The target is a kinase from Acetobacterium.

Target sequence: MALDQIKQFIESKEWPYRYTDVAELGSIDFEYLGVSYHVWEFMDDQYGVESNVKNIGKLEEFLGDYENDLIEIMKKWGE

Starting nanobody, numbered sequentially along the chain: EVQVVESGGGLVQPGGSLRLSCAASGFTFGDGIYLVGWYRQAPGNQHERVAIISRGGTTDYPDSVKGRFTISRDNAKNTGYLQMNSLKSEDTAVYYCAAILIRYGITAYWGQGTQVTVSS

Backbone model:
């Protein structure tokens, strides 16, 4: 199942989220402190995600070890 | 209305080849990420992706078909292709094409499928 690490992280925090599998591409929409966040898998030159986890008002592309990169950002929330 | 139509299925002997086509219509591509994927389902099984191709031509295949199947696309015709070589009985399935748009989320447009039967 795609985006398993991010999904498990969000579940461990008990944040409300929706996971959708669209043609074996993972799609997560979740909320934290009233803000809507998105993680949407894509494939171009490689697999990656589009996400506003780093900047609320901007969908950015994350490539490589993108699940861990996003988790490390979210771990800093609330510190 | 977006439509995706597969063609090219049929009956073939083991070791044979088939070429599937995926014609897409009814939509205008803009600035989104646009993928074409081929999926298959045999009776009693879950769907599996057998090929995907990006707008720039990057491909990915599961090990079960790597080296035997080749996906391609002709963006000017909004058409995707799946060349299937060295077919085996376990390749028997209904094959589906998906046109996938990643723009403010992920949207898949599915065809109705084309039957491929590999039998001696």
């Amino acid at each position: 199942m795609a985006l398993d690490q991010i999904k498990q992280f969000i579940e461990s925090k008990e944040w409300p989220y929706r996971y959708t599998d669209v043609a074996e591409l993972g799609s997560i929409d979740f909320e934290y402190l009233g803000v809507s966040y998105h993680v949407w898998e894509f494939m171009d030159d490689q697999y990656g995600v589009e996400s506003n986890v780093k900047n609320i008002g901007k969908l950015e592309e994350f490539l490589g070890d993108y699940e861990n990169d996003l988790i490390e950002i979210m771990k800093k929330w609330g510190e | 209305e977006v439509q995706v139509v597969e063609s090219g299925g049929g009956l073939v002997q083991p070791g044979g080849s088939l070429r599937l086509s995926c014609a897409a219509s009814g939509f205008t591509f803009g600035d989104g990420i646009y993928l074409v994927g081929w999926y298959r389902q045999a009776p009693g099984n879950q769907h599996e992706r057998v090929a995907i191709i990006s707008r720039g031509g990057t491909t990915d295949y599961p090990d079960s078909v790597k080296g035997r199947f080749t996906i391609s696309r002709d963006n000017a015709k909004n058409t995707g292709y799946l060349q299937m070589n060295s077919l085996k009985s376990e390749d028997t399935a209904v094959y589906y094409c998906a046109a996938i748009l990643i723009r403010y989320g992920i949207t898949a447009y599915w065809g109705q499928g084309t039957q491929v039967t590999v039998s001696s």

All structures and effects described here are model predictions, and none has been tested in the lab.

Round 1 makes the edit G105N in the nanobody's CDR3, and the variant is predicted to bind more weakly. G105 only grazes the target's W40, and with asparagine there is no reliable pose to inspect. The loop may need glycine's small size or flexible backbone here. The starting design remains the baseline.

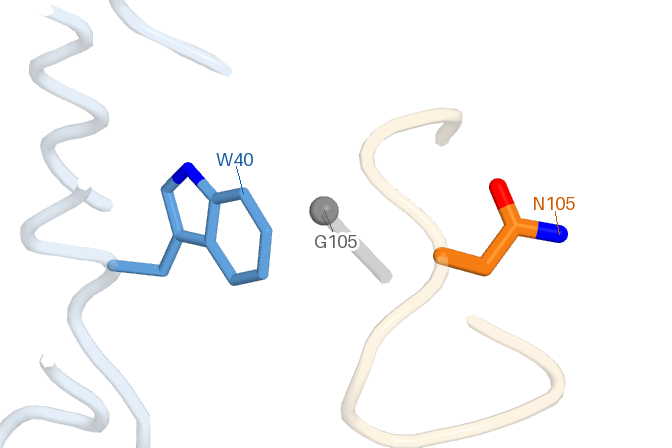
G105N beside target W40, overlaid on the baseline pose, with the old side chain gray, the new one orange and target residues blue. Here and below, any dashes link polar atoms that lie close in one sampled model; the discussion ignores those that don't recur across predictions.

Round 2 pairs S54I in CDR2 with I102V in CDR3, for a large predicted loss. In the baseline, S54 rests against target M43 and D44 and hydrogen-bonds to the D44 backbone, while I102 leans on target F42. The variant cannot be placed confidently, but isoleucine lacks serine's hydroxyl and valine shortens a hydrophobic contact, so either could hurt.

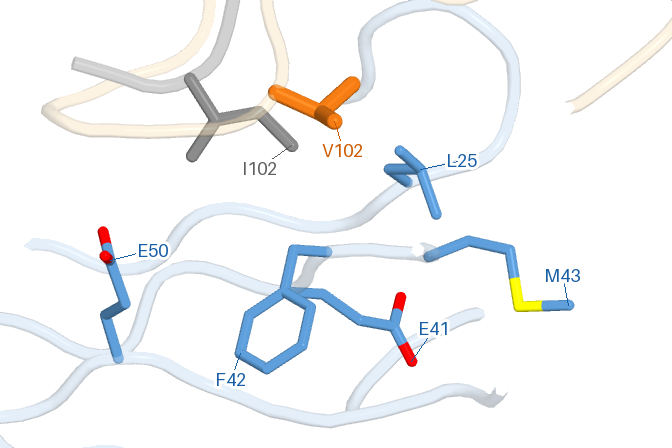
I102V with target L25, E41, F42, M43 and E50.

With I33N in CDR1 and R103D in CDR3, round 3 is predicted to bind much more tightly. N33 gives up isoleucine's contact with target F42, and position 103 has no stable partner before or after. Elsewhere, the binder's Y104 gains target L59, while its I100 loses target L25. These contacts don't explain so large a gain, and neither edit can take sole credit. Both enter the baseline.

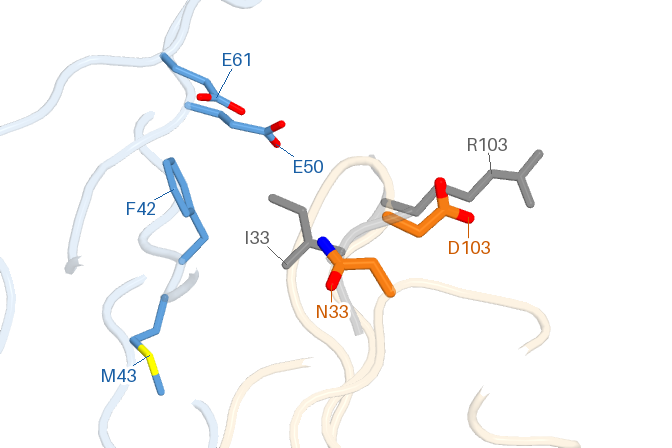
I33N and R103D with target F42, M43, E50 and E61.

Round 4 tries I52L in CDR2, and predicted affinity increases. Isoleucine touches only target M43, whereas leucine also reaches target Y47. The two side chains are the same size but branch at different carbons, and leucine's shape seems to fit the methionine and aromatic ring better. L52 is carried forward.

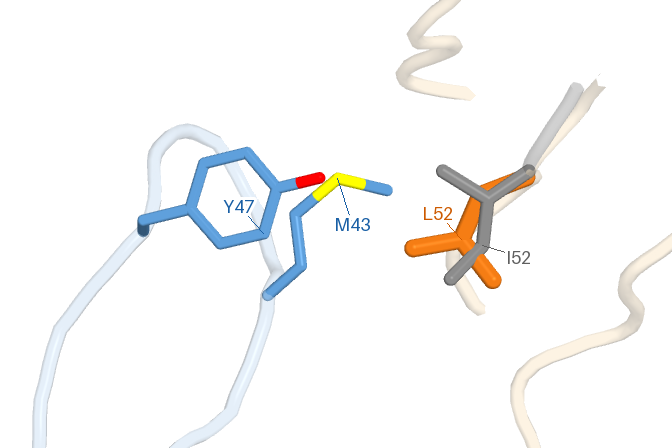
I52L with target M43 and Y47.

In round 5, L35Q in CDR1 and I100V in CDR3 sharply reduce predicted affinity. L35 normally sits against target M43, and I100 against target A23. No dependable pose emerges, though making one nonpolar contact polar and trimming the other could plausibly loosen both.

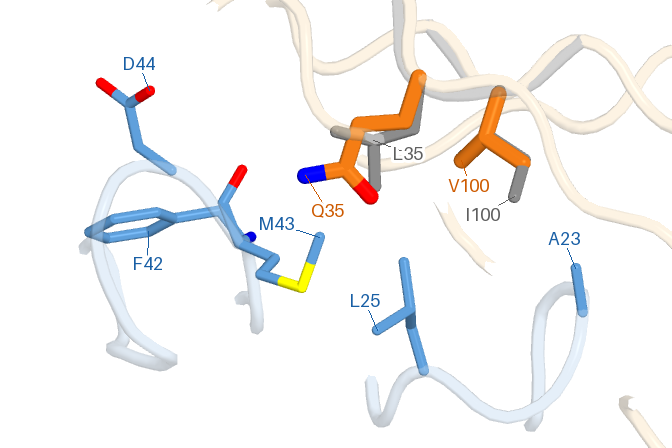
L35Q and I100V overlaid on the baseline pose, with target A23, L25, F42, M43 and D44.

Round 6 changes two CDR3 neighbors, D103R and Y104G, and yields a predicted gain. Where D103 had no lasting contact, the restored arginine lies against target F42 and forms a salt bridge with target E61. G104 gives up tyrosine's packing against target W40 and L59, but its backbone hydrogen-bonds to target E50. Arginine had no stable partner in the starting design, so glycine may help the loop bring it into position, although the edits aren't tested separately. The pair joins the baseline.

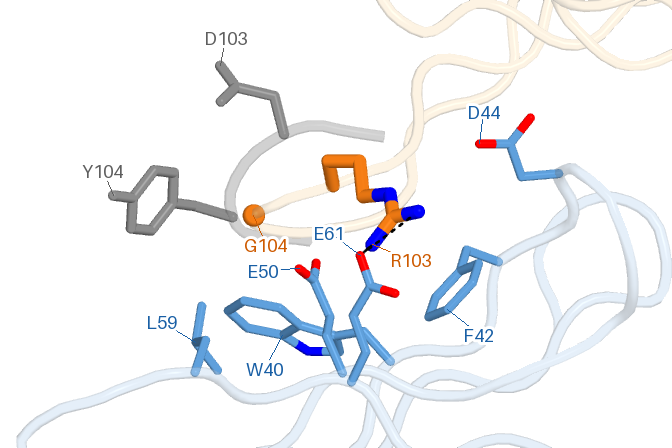
D103R and Y104G with target W40, F42, D44, E50, L59 and E61.

R103Y and A108I, both in CDR3, give a large predicted loss in round 7. Tyrosine cannot replace arginine's charge pairing with target E61, and isoleucine adds bulk where A108 just brushes target V22 and A23. Without a trustworthy pose, both explanations are tentative.

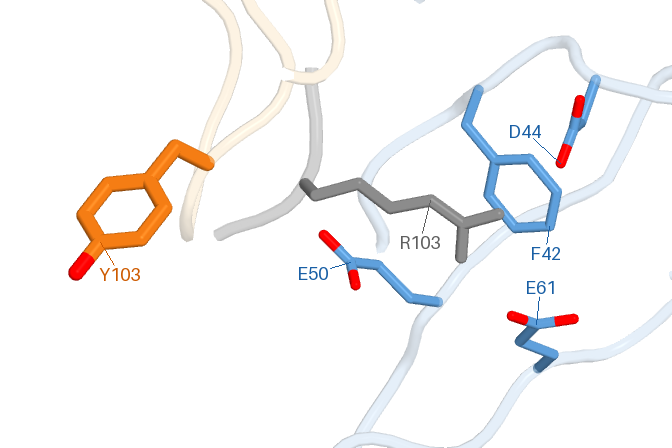
R103Y overlaid on the baseline pose, with target F42, D44, E50 and E61.

Round 8 combines T58Y in CDR2 with G105V in CDR3 and is predicted to bind far more weakly. Y58 still touches target M43 and D45 and adds Q46, but loses threonine's hydrogen bond to the target's D44 backbone. V105 finds no consistent partner. The binder's R103 also loses target F42 and E61, and its Y39 loses packing against target E24. As in round 1, replacing G105 may distort CDR3.

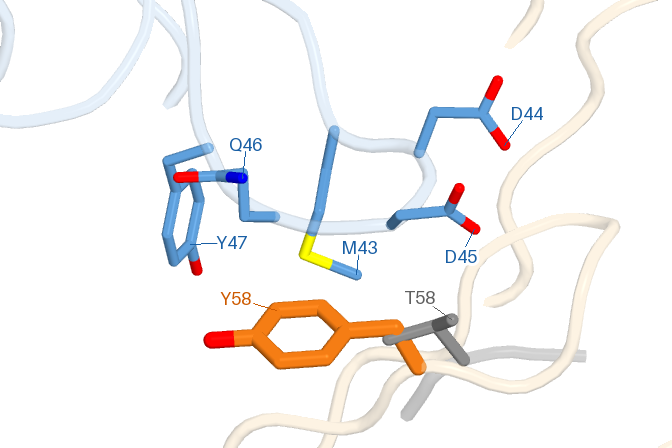
T58Y with target M43, D44, D45, Q46 and Y47.

Round 9 brings D60V in CDR2 and A108F in CDR3, and predicted affinity decreases steeply. D60 both touches and hydrogen-bonds to target Y47, a bond that valine's side chain cannot make. Phenylalanine may also crowd target V22 and A23, but the variant's pose is too uncertain to tell.

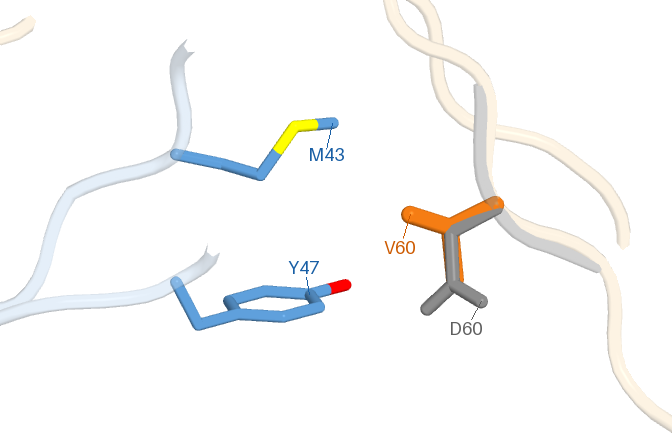
D60V overlaid on the baseline pose, with target M43 and Y47.

Two CDR2 edits, S54G and G56E, produce a predicted loss in round 10. Serine's packing against target M43 and D44 dwindles to a glancing contact with M43. G56 only skimmed target D44, while E56 puts a negative charge near target D45. Lost packing and charge repulsion could both contribute.

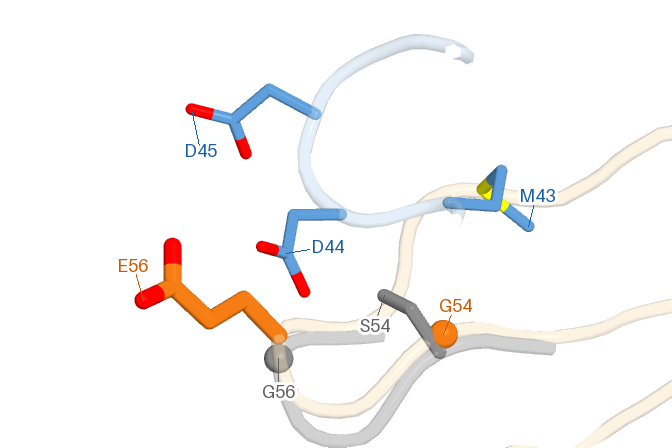
S54G and G56E with target M43, D44 and D45.

Round 11 tests T58V in CDR2 with I106W in CDR3, and the result is predicted to bind much more weakly. Valine resembles threonine in shape but lacks the hydroxyl that probably bonds to the target's D44 backbone. I106 nestles among target V22, L25, W40 and E41, where tryptophan may be too large. There is no reliable pose to confirm either idea.

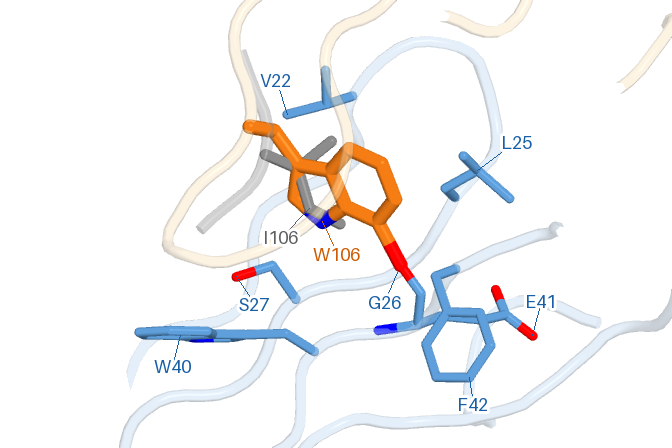
I106W with target V22, L25, G26, S27, W40, E41 and F42.

In round 12, L35V in CDR1 and I106L in CDR3 cause a large predicted loss. The shorter V35 scarcely reaches target M43, and L106 trades target E41 for S27. The binder's S54 and R55 gain hydrogen bonds to target D45 and D44, respectively. However, its R49 loses a bond to the target's A23 backbone, L52 loses target Y47, and S54 loses target M43. Even conservative swaps appear able to shift the wider interface.

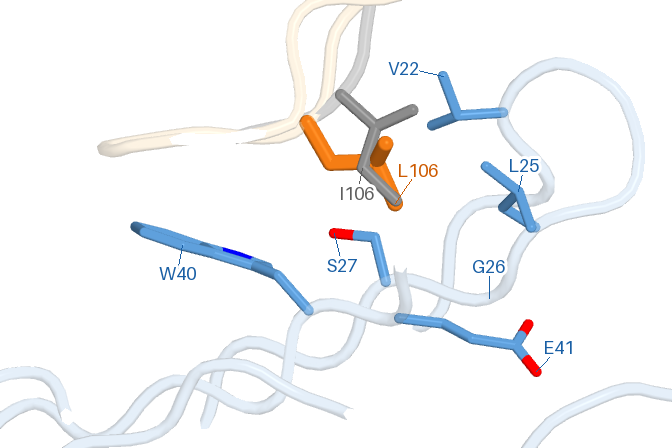
I106L with target V22, L25, G26, S27, W40 and E41.

Round 13 makes L52I and D60N in CDR2, and predicted affinity falls sharply. Both edits reduce contact with target Y47. I52 retains only target M43, undoing round 4, and N60 loses the hydrogen bond and hardly meets the ring. Charged aspartate may accept a bond from the tyrosine hydroxyl better than a neutral amide does.

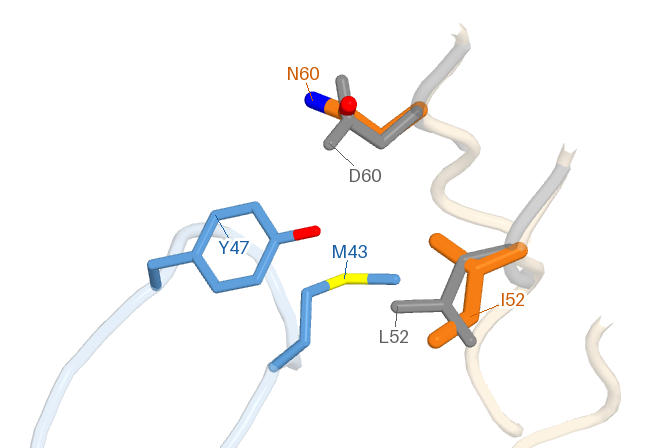
L52I and D60N with target M43 and Y47.

G56E in CDR2 and I102L in CDR3 make up round 14, which is predicted to bind more weakly. E56 now rests against target D44, L102 keeps the contact with target F42, and the binder's I100 regains target L25. The contacts don't account for the loss, though glutamate beside an acidic loop is again a suspect.

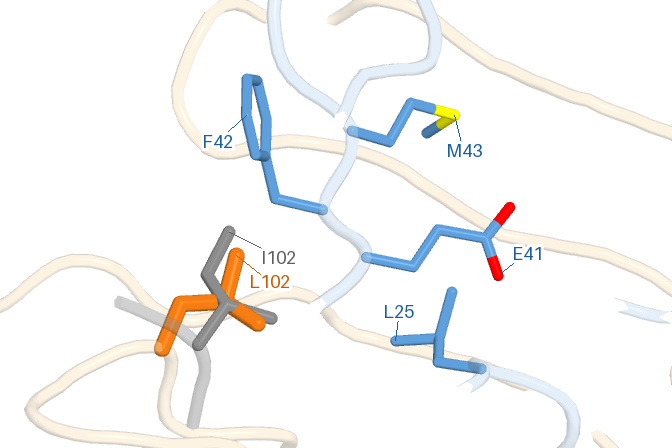
I102L with target L25, E41, F42 and M43.

Round 15 joins S54M in CDR2 to R103E in CDR3, for a heavy predicted loss. The pose is unresolved, but glutamate would likely repel target E61, arginine's salt-bridge partner. Methionine may also be too long for serine's spot beside target M43 and D44.

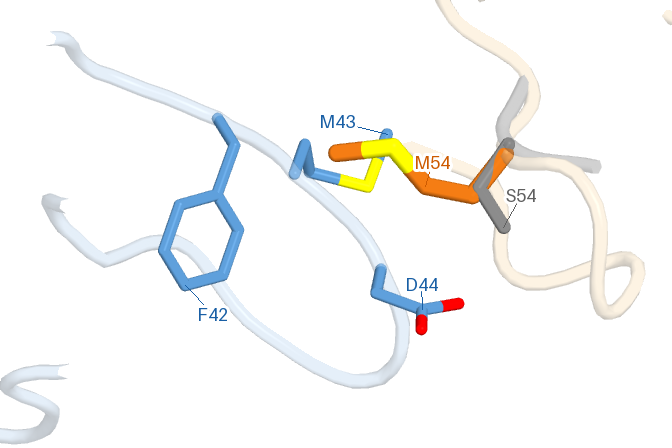
S54M overlaid on the baseline pose, with target F42, M43 and D44.

In round 16, the CDR3 edits I106L and T107D greatly decrease predicted affinity. L106 keeps target V22 and L25 and gains S27, but loses W40 and E41. D107, like threonine before it, only grazes target V22. In CDR2, L52 loses target Y47 and T58 loses its bond to the target's D44 backbone. The echo of round 12 suggests that leucine fits poorly at 106, though it is never tested alone.

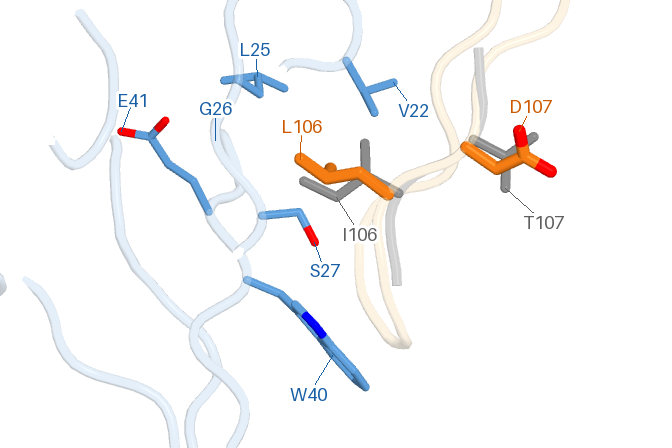
I106L and T107D with target V22, L25, G26, S27, W40 and E41.

The best design overall is the round 6 baseline, which is predicted to bind much more tightly than the start and has a confidently modelled interface. It carries I33N, I52L and Y104G, with position 103 back at arginine.

Final sequence: EVQVVESGGGLVQPGGSLRLSCAASGFTFGDGNYLVGWYRQAPGNQHERVALISRGGTTDYPDSVKGRFTISRDNAKNTGYLQMNSLKSEDTAVYYCAAILIRGGITAYWGQGTQVTVSS

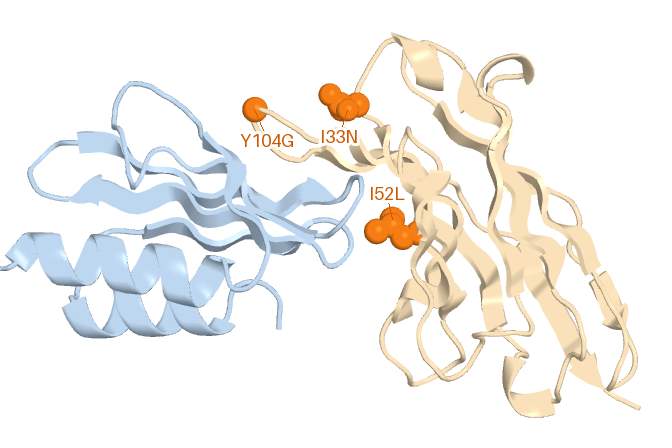
The final complex, with the target pale blue, the binder pale orange and side chains that differ from the start as orange spheres.

Against this target, the predictions favor closely fitted aliphatic side chains on the binder: L35 and L52 on target M43, I100 on target A23, I102 on target F42, and I106 among target V22, L25 and W40. The framework's Y39, R49 and W110, never edited here, hold the target's A23–E24 loop.

Around that core, they favor specific polar partners: T58 for the target's D44 backbone, D60 for target Y47, and a positive R103 for target E61, accompanied by G104, whose backbone bonds to target E50. Serine at 54, glycine at 105 and alanine at 108 also appear worth keeping.

Most edits come in pairs, so individual preferences are inferences. With that caveat, the predictions argue against shortening the aliphatic contacts, reshaping I106, adding bulk at the small positions, or placing glutamate beside the target's acidic D44 and D45.